Shaping a nanobody against a LexA DNA-binding domain

A glutamate sits partway along one of our target's helices, with an aspartate one turn further on, and we will look at the surface around it. The target is a LexA repressor DNA-binding domain-containing protein from Paenibacillus, possibly just one domain of it, and the binder is a nanobody. Every structure and effect here is a computational prediction, judged at the binding interface, rather than a measurement.

Here is the target: MERLSRRQEEAFQAIKEYFRDNGYPPTSRELGDMMGIASSSTAHGYLERLEKKGYIKRTSSTPRGIKILKEVDYFGE

And here is the starting nanobody: QVQLVESGGGLVQAGGSLRLSCAASGSISNGLRMGWYRQAPGKQRELVAAIYRSGIIRYADSVKGRFTLSRDNAKNTVYLQMNSLKPEDTAVYYCNVFRFRRYWGQGTQVTVSS

The predicted pose of the binder on its target:
């Protein structure tokens, strides 16, 4: 498993937390709100990096098309 | 590592007010989400109010207009002002901060009598 940067790890954990609370994944805007990122292109960049590193898969046909591919405990540093 | 200490709970009559405080041992200004959850007996823990890093605040529909969440970063403290309390608000209220993992307080009991 390729290592994440600190901010990429925050993004991945935020996606998992949002899913835990809601039963569906966040949009890129909602991810940005959690992370304090105003730019949608920046939020999409985190999603792209997570996908390239094998943590998620995105379906471009749906706005909530994030699939979590890696299960890591909240304490799994 | 963050430790959370809640205060301000208690017994109050319907229509009354309470103010909950949650003091943190570490900086909470950089948490991705911080706020309050509550759990009534026999029910699942539910979100009451949360503030995200962007400053956006979200409330459960059942508390909108009655509860106000605020954050004082200088004191590492979040507050929940609860007005117009109803018996349905009776629950244990838990402070929560999320960054990489969830940090929970021990909970404070809020009881609203009719």
């Amino acid at each position: 498993m390729e290592r994440l940067s600190r901010r990429q790890e925050e993004a991945f954990q935020a996606i998992k937390e949002y899913f835990r609370d809601n039963g569906y994944p966040p949009t890129s805007r909602e991810l940005g709100d959690m992370m304090g990122i105003a730019s949608s292109s920046t939020a999409h960049g985190y999603l792209e990096r997570l996908e390239k590193k094998g943590y998620i898969k995105r379906t471009s046909s749906t706005p909530r098309g994030i699939k979590i591919l890696k299960e890591v405990d909240y304490f799994g540093e | 590592q963050v430790q959370l200490v809640e205060s301000g709970g208690g017994l109050v009559q319907a229509g009354g007010s309470l103010r909950l405080s949650c003091a943190a041992s570490g900086s909470i200004s950089n948490g991705l989400r911080m706020g309050w959850y509550r759990q009534a007996p026999g029910k699942q823990r539910e979100l009451v109010a949360a503030i995200y890093r962007s400053g956006i605040i979200r409330y459960a529909d059942s508390v909108k207009g009655r509860f106000t969440l605020s954050r004082d970063n200088a004191k590492n403290t979040v507050y929940l002002q609860m007005n117009s309390l109803k018996p349905e608000d009776t629950a244990v209220y838990y402070c929560n901060v999320f960054r990489f993992r969830r940090y929970w307080g021990q909970g404070t009991q809020v009881t609203v009598s009719s």

Residues are numbered sequentially along each chain, with no antibody numbering scheme. Each candidate makes its swaps in the current lead, the best design so far, and is compared with it. We begin with a nanobody that the model cannot place reliably on the target.

We first try Y52W, in the binder's CDR2, and the candidate is less likely to bind, by the model. Tryptophan offers a larger ring than tyrosine, but neither version settles into a trustworthy pose, so contacts cannot explain the difference.

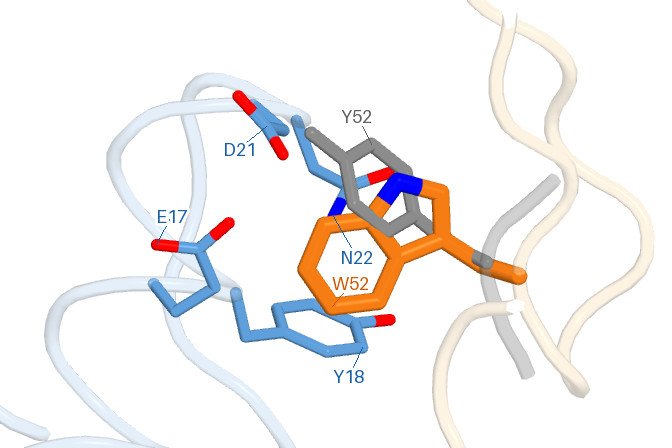
Y52W near target E17, Y18, D21 and N22, with the old binder laid onto the new pose, the old side chain gray, the new one orange and target residues blue. Only one of the repeated predictions is pictured each time, with dashes for its possible hydrogen bonds; a bond that most other predictions lack is treated as absent in the text.

Next comes G31Y/Y103S, in CDR1 and CDR3, and the modelled interface improves greatly. The nanobody now takes a definite position, yet neither new residue touches the target consistently. The effect may be indirect, through loop shape, and we cannot divide the credit between the swaps. Both enter the current lead.

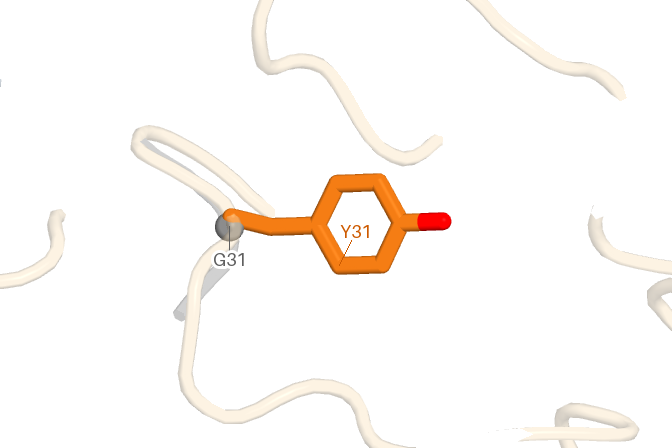
G31Y, with no target residue close enough to be drawn.

With I56V, in CDR2, predicted affinity is higher. Isoleucine rests against target D33, and valine does the same with one carbon fewer. The contacts give no clear reason, though the smaller side chain may fit more comfortably. We carry V56 forward.

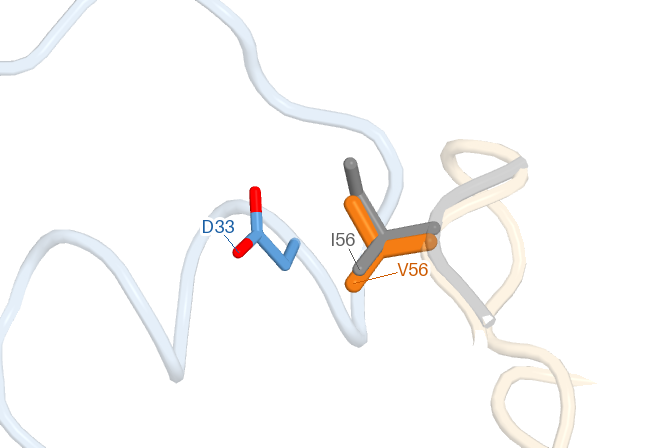
I56V beside target D33.

R33H, in the binder's CDR1, is predicted to weaken binding. The arginine lies against target E17, our opening glutamate, and forms salt bridges with it and D21. Histidine keeps touching E17 and hydrogen bonds to it, but both bridges go. New contacts elsewhere, including a salt bridge from binder R53 to target E10, do not compensate. The acidic pair probably needs more reach and charge than a mostly neutral histidine provides.

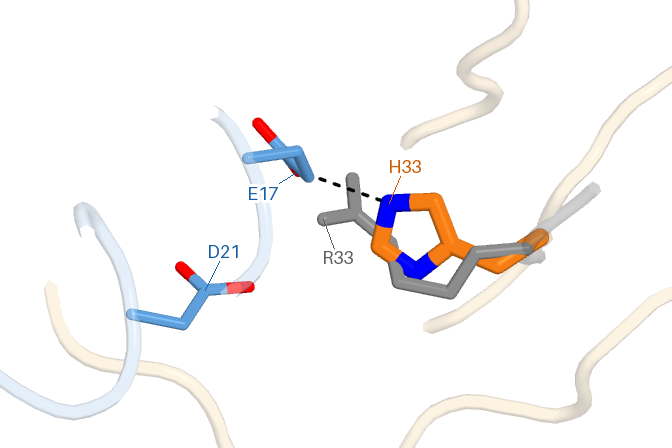
R33H beside target E17 and D21.

Now take R53E/R58N, around CDR2, which is expected to be a much weaker binder. In the current lead, R53 leans on target M35 and G36, close to the positive R7, while R58 hydrogen bonds to target N22. With one charge reversed and the other removed, no reliable pose remains. This candidate alone cannot say which swap is responsible.

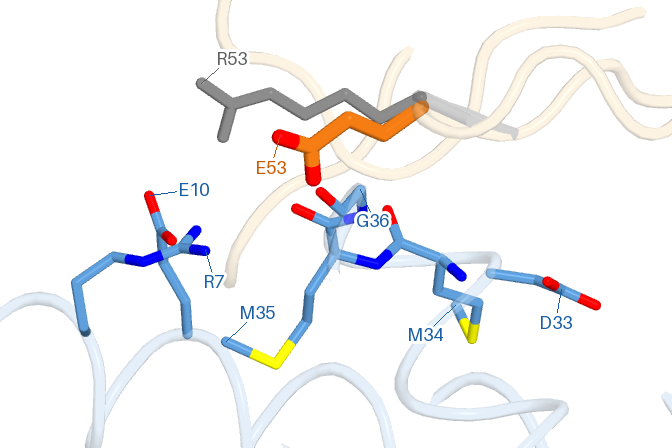
R53E near target R7, E10, D33, M34, M35 and G36, with the variant laid onto the earlier design's pose.

Back in CDR2, V56Y makes the modelled interface deteriorate sharply. Valine's contact with target D33 gives way to a complex the model cannot position. Since valine also beats isoleucine, we can infer that there is little room here for an aromatic ring.

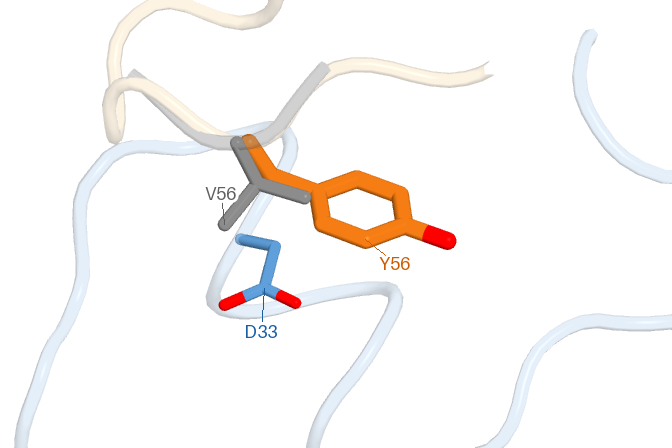
V56Y beside target D33, with the variant laid onto the earlier design's pose.

What about R53E alone? Predicted affinity is far lower, and the pose is again uncertain, so this swap is enough to do the damage without R58N. Glutamate might have seemed a good partner for target R7. But it replaces the arginine that covers M35 and G36, and it brings negative charge near target E10 and D33, which may outweigh any attraction.

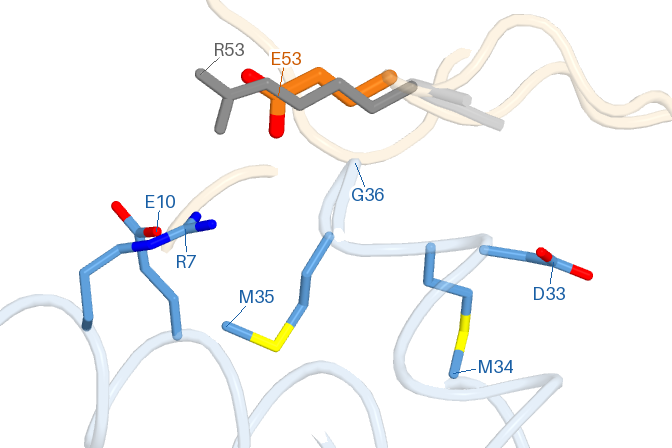
R53E near target R7, E10, D33, M34, M35 and G36.

One position along, S54K is less likely to bind, by the model. Serine nestles against target D33, with a backbone-to-backbone hydrogen bond and another to that residue's backbone. Lysine keeps the packing and the first bond but trades the second for a salt bridge, while binder R53 gains a hydrogen bond to the backbone of target M35. A short, well-placed hydrogen bond seems to be worth more here than a flexible charge pair.

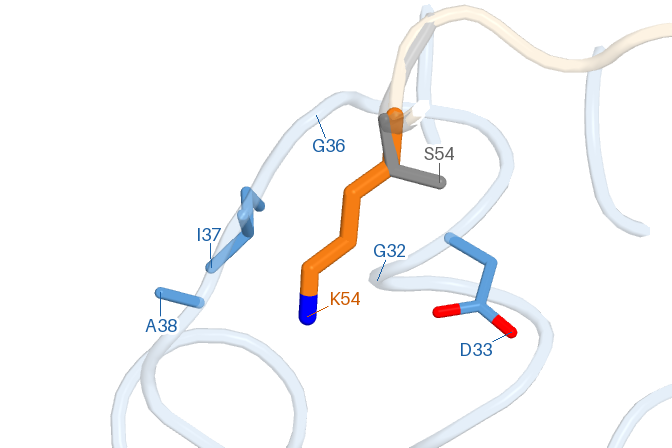
S54K near target G32, D33, G36, I37 and A38.

L32F, in CDR1, leaves predicted affinity about the same. Leucine touches target E10 and M34, and phenylalanine extends that to A14 and M35. Binder R53 and S54 gain hydrogen bonds, while R99 stops packing against E10. Extra contacts evidently need not bring a net gain, and the current lead keeps leucine.

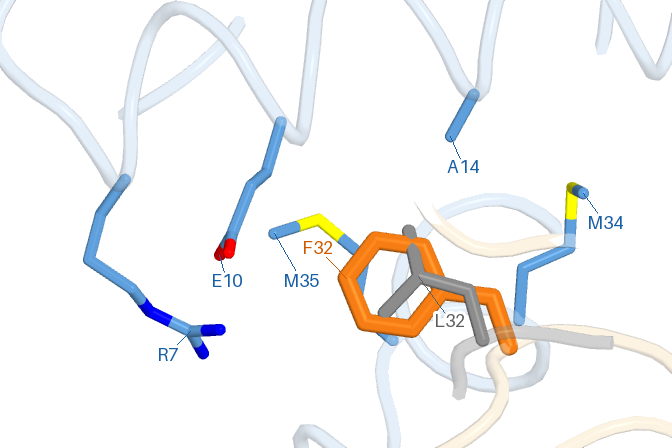
L32F among target R7, E10, A14, M34 and M35.

In CDR3, F98G is predicted to weaken binding severely. The phenylalanine lies across target Q13, A14 and E17, where the small alanine leaves space for a ring. With glycine, the model finds no dependable arrangement, plausibly because that surface is uncovered and the loop is floppier.

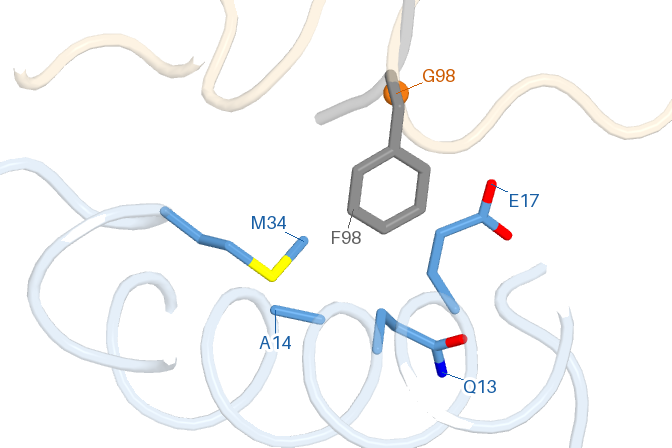
F98G near target Q13, A14, E17 and M34, with the variant laid onto the earlier design's pose.

Going larger with F98W, we get a candidate expected to be a far weaker binder. Tryptophan is aromatic too, yet it yields no stable placement over target Q13, A14 and E17. Taken with glycine, this suggests a space closely matched to phenylalanine.

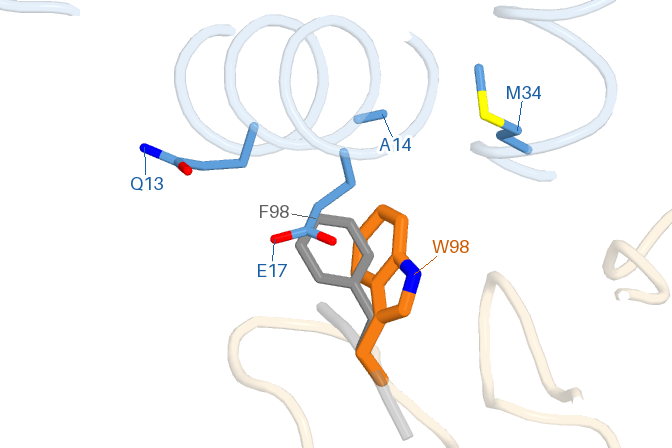
F98W near target Q13, A14, E17 and M34.

Further along CDR3 we try R102Y, and the modelled interface deteriorates badly. The arginine packs against target E17 and R20 and forms salt bridges with E17 and D21. Tyrosine removes the like charge beside R20, but it cannot form those bridges, and the pose becomes unreliable. Attraction to the acidic pair apparently outweighs the nearby repulsion.

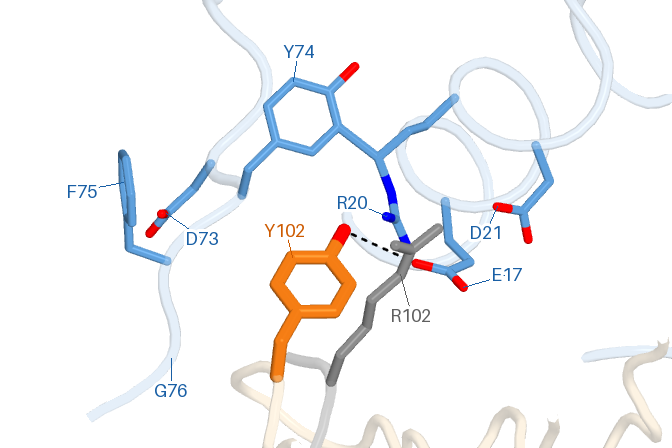
R102Y near target E17, R20, D21, D73, Y74, F75 and G76.

Returning to CDR1, R33K is predicted to strengthen binding. Lysine preserves arginine's packing against target E17 and its salt bridges to E17 and D21. That fits the need for a long, positive side chain that histidine suggested. The contacts do not explain lysine's advantage, although its smaller tip may fit more easily. K33 joins the current lead.

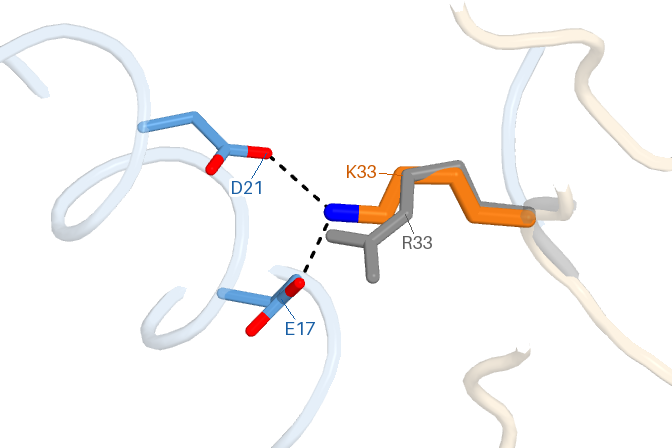
R33K beside target E17 and D21.

With Y52P, in CDR2, predicted affinity is lower. Proline touches target D33 and M34 just as tyrosine does, but its neighbours shift. Binder V56 loses contact with D33, S54 loses a hydrogen bond to the D33 backbone, and R58 loses one to target Y18. In exchange, binder K33 reaches M34, and R53 and S54 make new hydrogen bonds to D33. Proline's rigid ring probably reshapes the loop into a poorer overall fit.

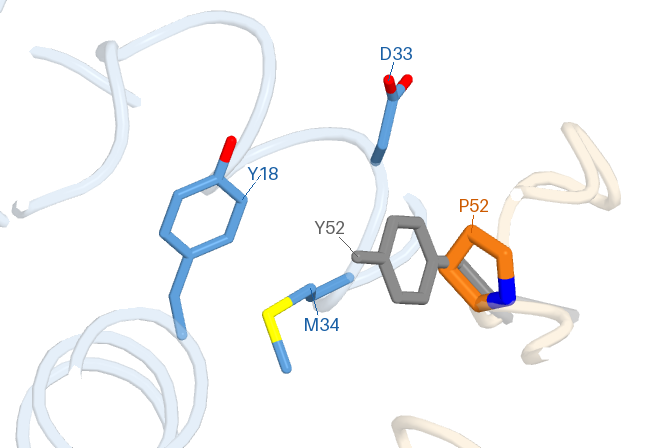
Y52P near target Y18, D33 and M34.

R101S, in CDR3, leaves the modelled interface essentially unchanged. Arginine only grazes F75 and G76 in the target's tail, and serine just brushes Y74. This position seems to contribute little, and the current lead stays as it is.

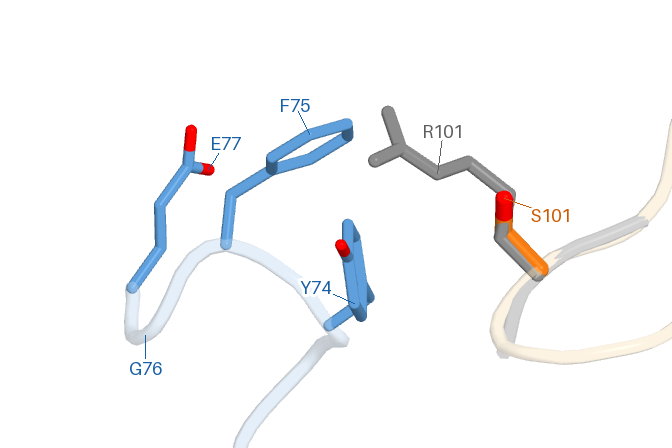
R101S near target Y74, F75, G76 and E77.

Then we try L32K/F98H, and the candidate is much less likely to bind, by the model. In the current lead, L32 sits against target E10, M34 and M35, and F98 covers Q13, A14 and E17. Making both polar leaves no convincing pose. Losing hydrophobic packing is a reasonable explanation, though we cannot assign it to either swap.

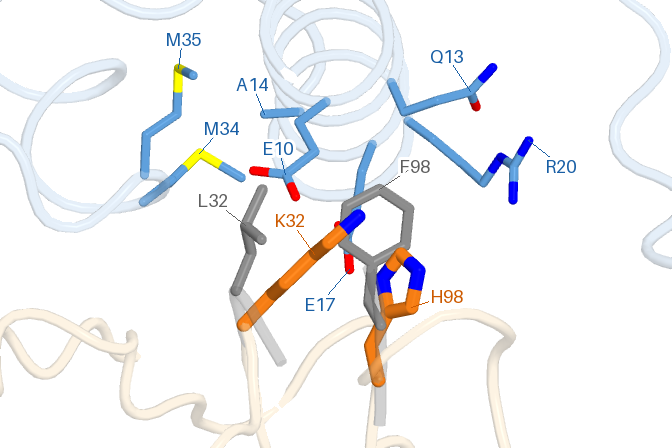
L32K/F98H among target E10, Q13, A14, E17, R20, M34 and M35.

The best design overall therefore carries G31Y/R33K/I56V/Y103S. It has a confidently modelled interface and is expected to be a far stronger binder than the start.

Here is its sequence: QVQLVESGGGLVQAGGSLRLSCAASGSISNYLKMGWYRQAPGKQRELVAAIYRSGVIRYADSVKGRFTLSRDNAKNTVYLQMNSLKPEDTAVYYCNVFRFRRSWGQGTQVTVSS

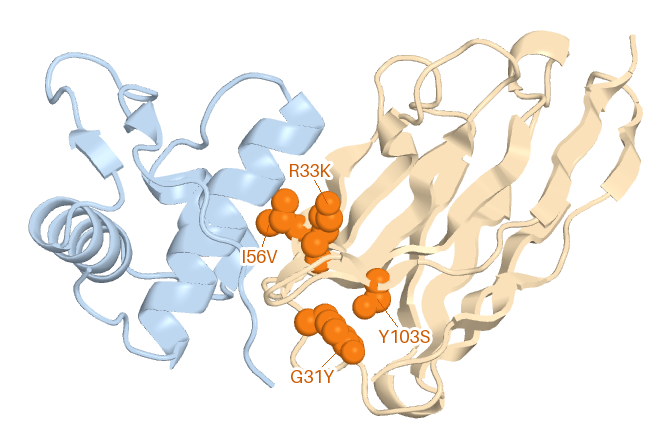
The final complex, with the target pale blue, the binder pale orange and the side chains that differ from the start as orange spheres.

So what does this target want? The predictions favor long, positive side chains facing target E17 and D21: lysine at binder position 33 and arginine at 102. Beside them, they favor phenylalanine at 98 over target Q13, A14 and E17, and a hydrophobic leucine or phenylalanine at 32 against the methionines. Along target D33 to G36, they favor tyrosine at 52, arginine at 53, a hydrogen-bonding serine at 54 and a compact valine at 56.

Other binder contacts complete the modelled interface, though none is tested alone. Y37 hydrogen bonds to target D21, R58 does so to Y18 and N22, R99 forms a salt bridge with E10, and F100 rests on R6, E9 and E10. The pair Y31 and S103 is worth keeping despite making no lasting contact, while 101 tolerates serine.

The predictions argue against removing positive charge opposite the acidic pair, putting an acid at 53, changing the size of the ring at 98, adding bulk at 54 or 56, and placing proline at 52. On this surface, they favor side chains that fit their space over those that simply add contacts.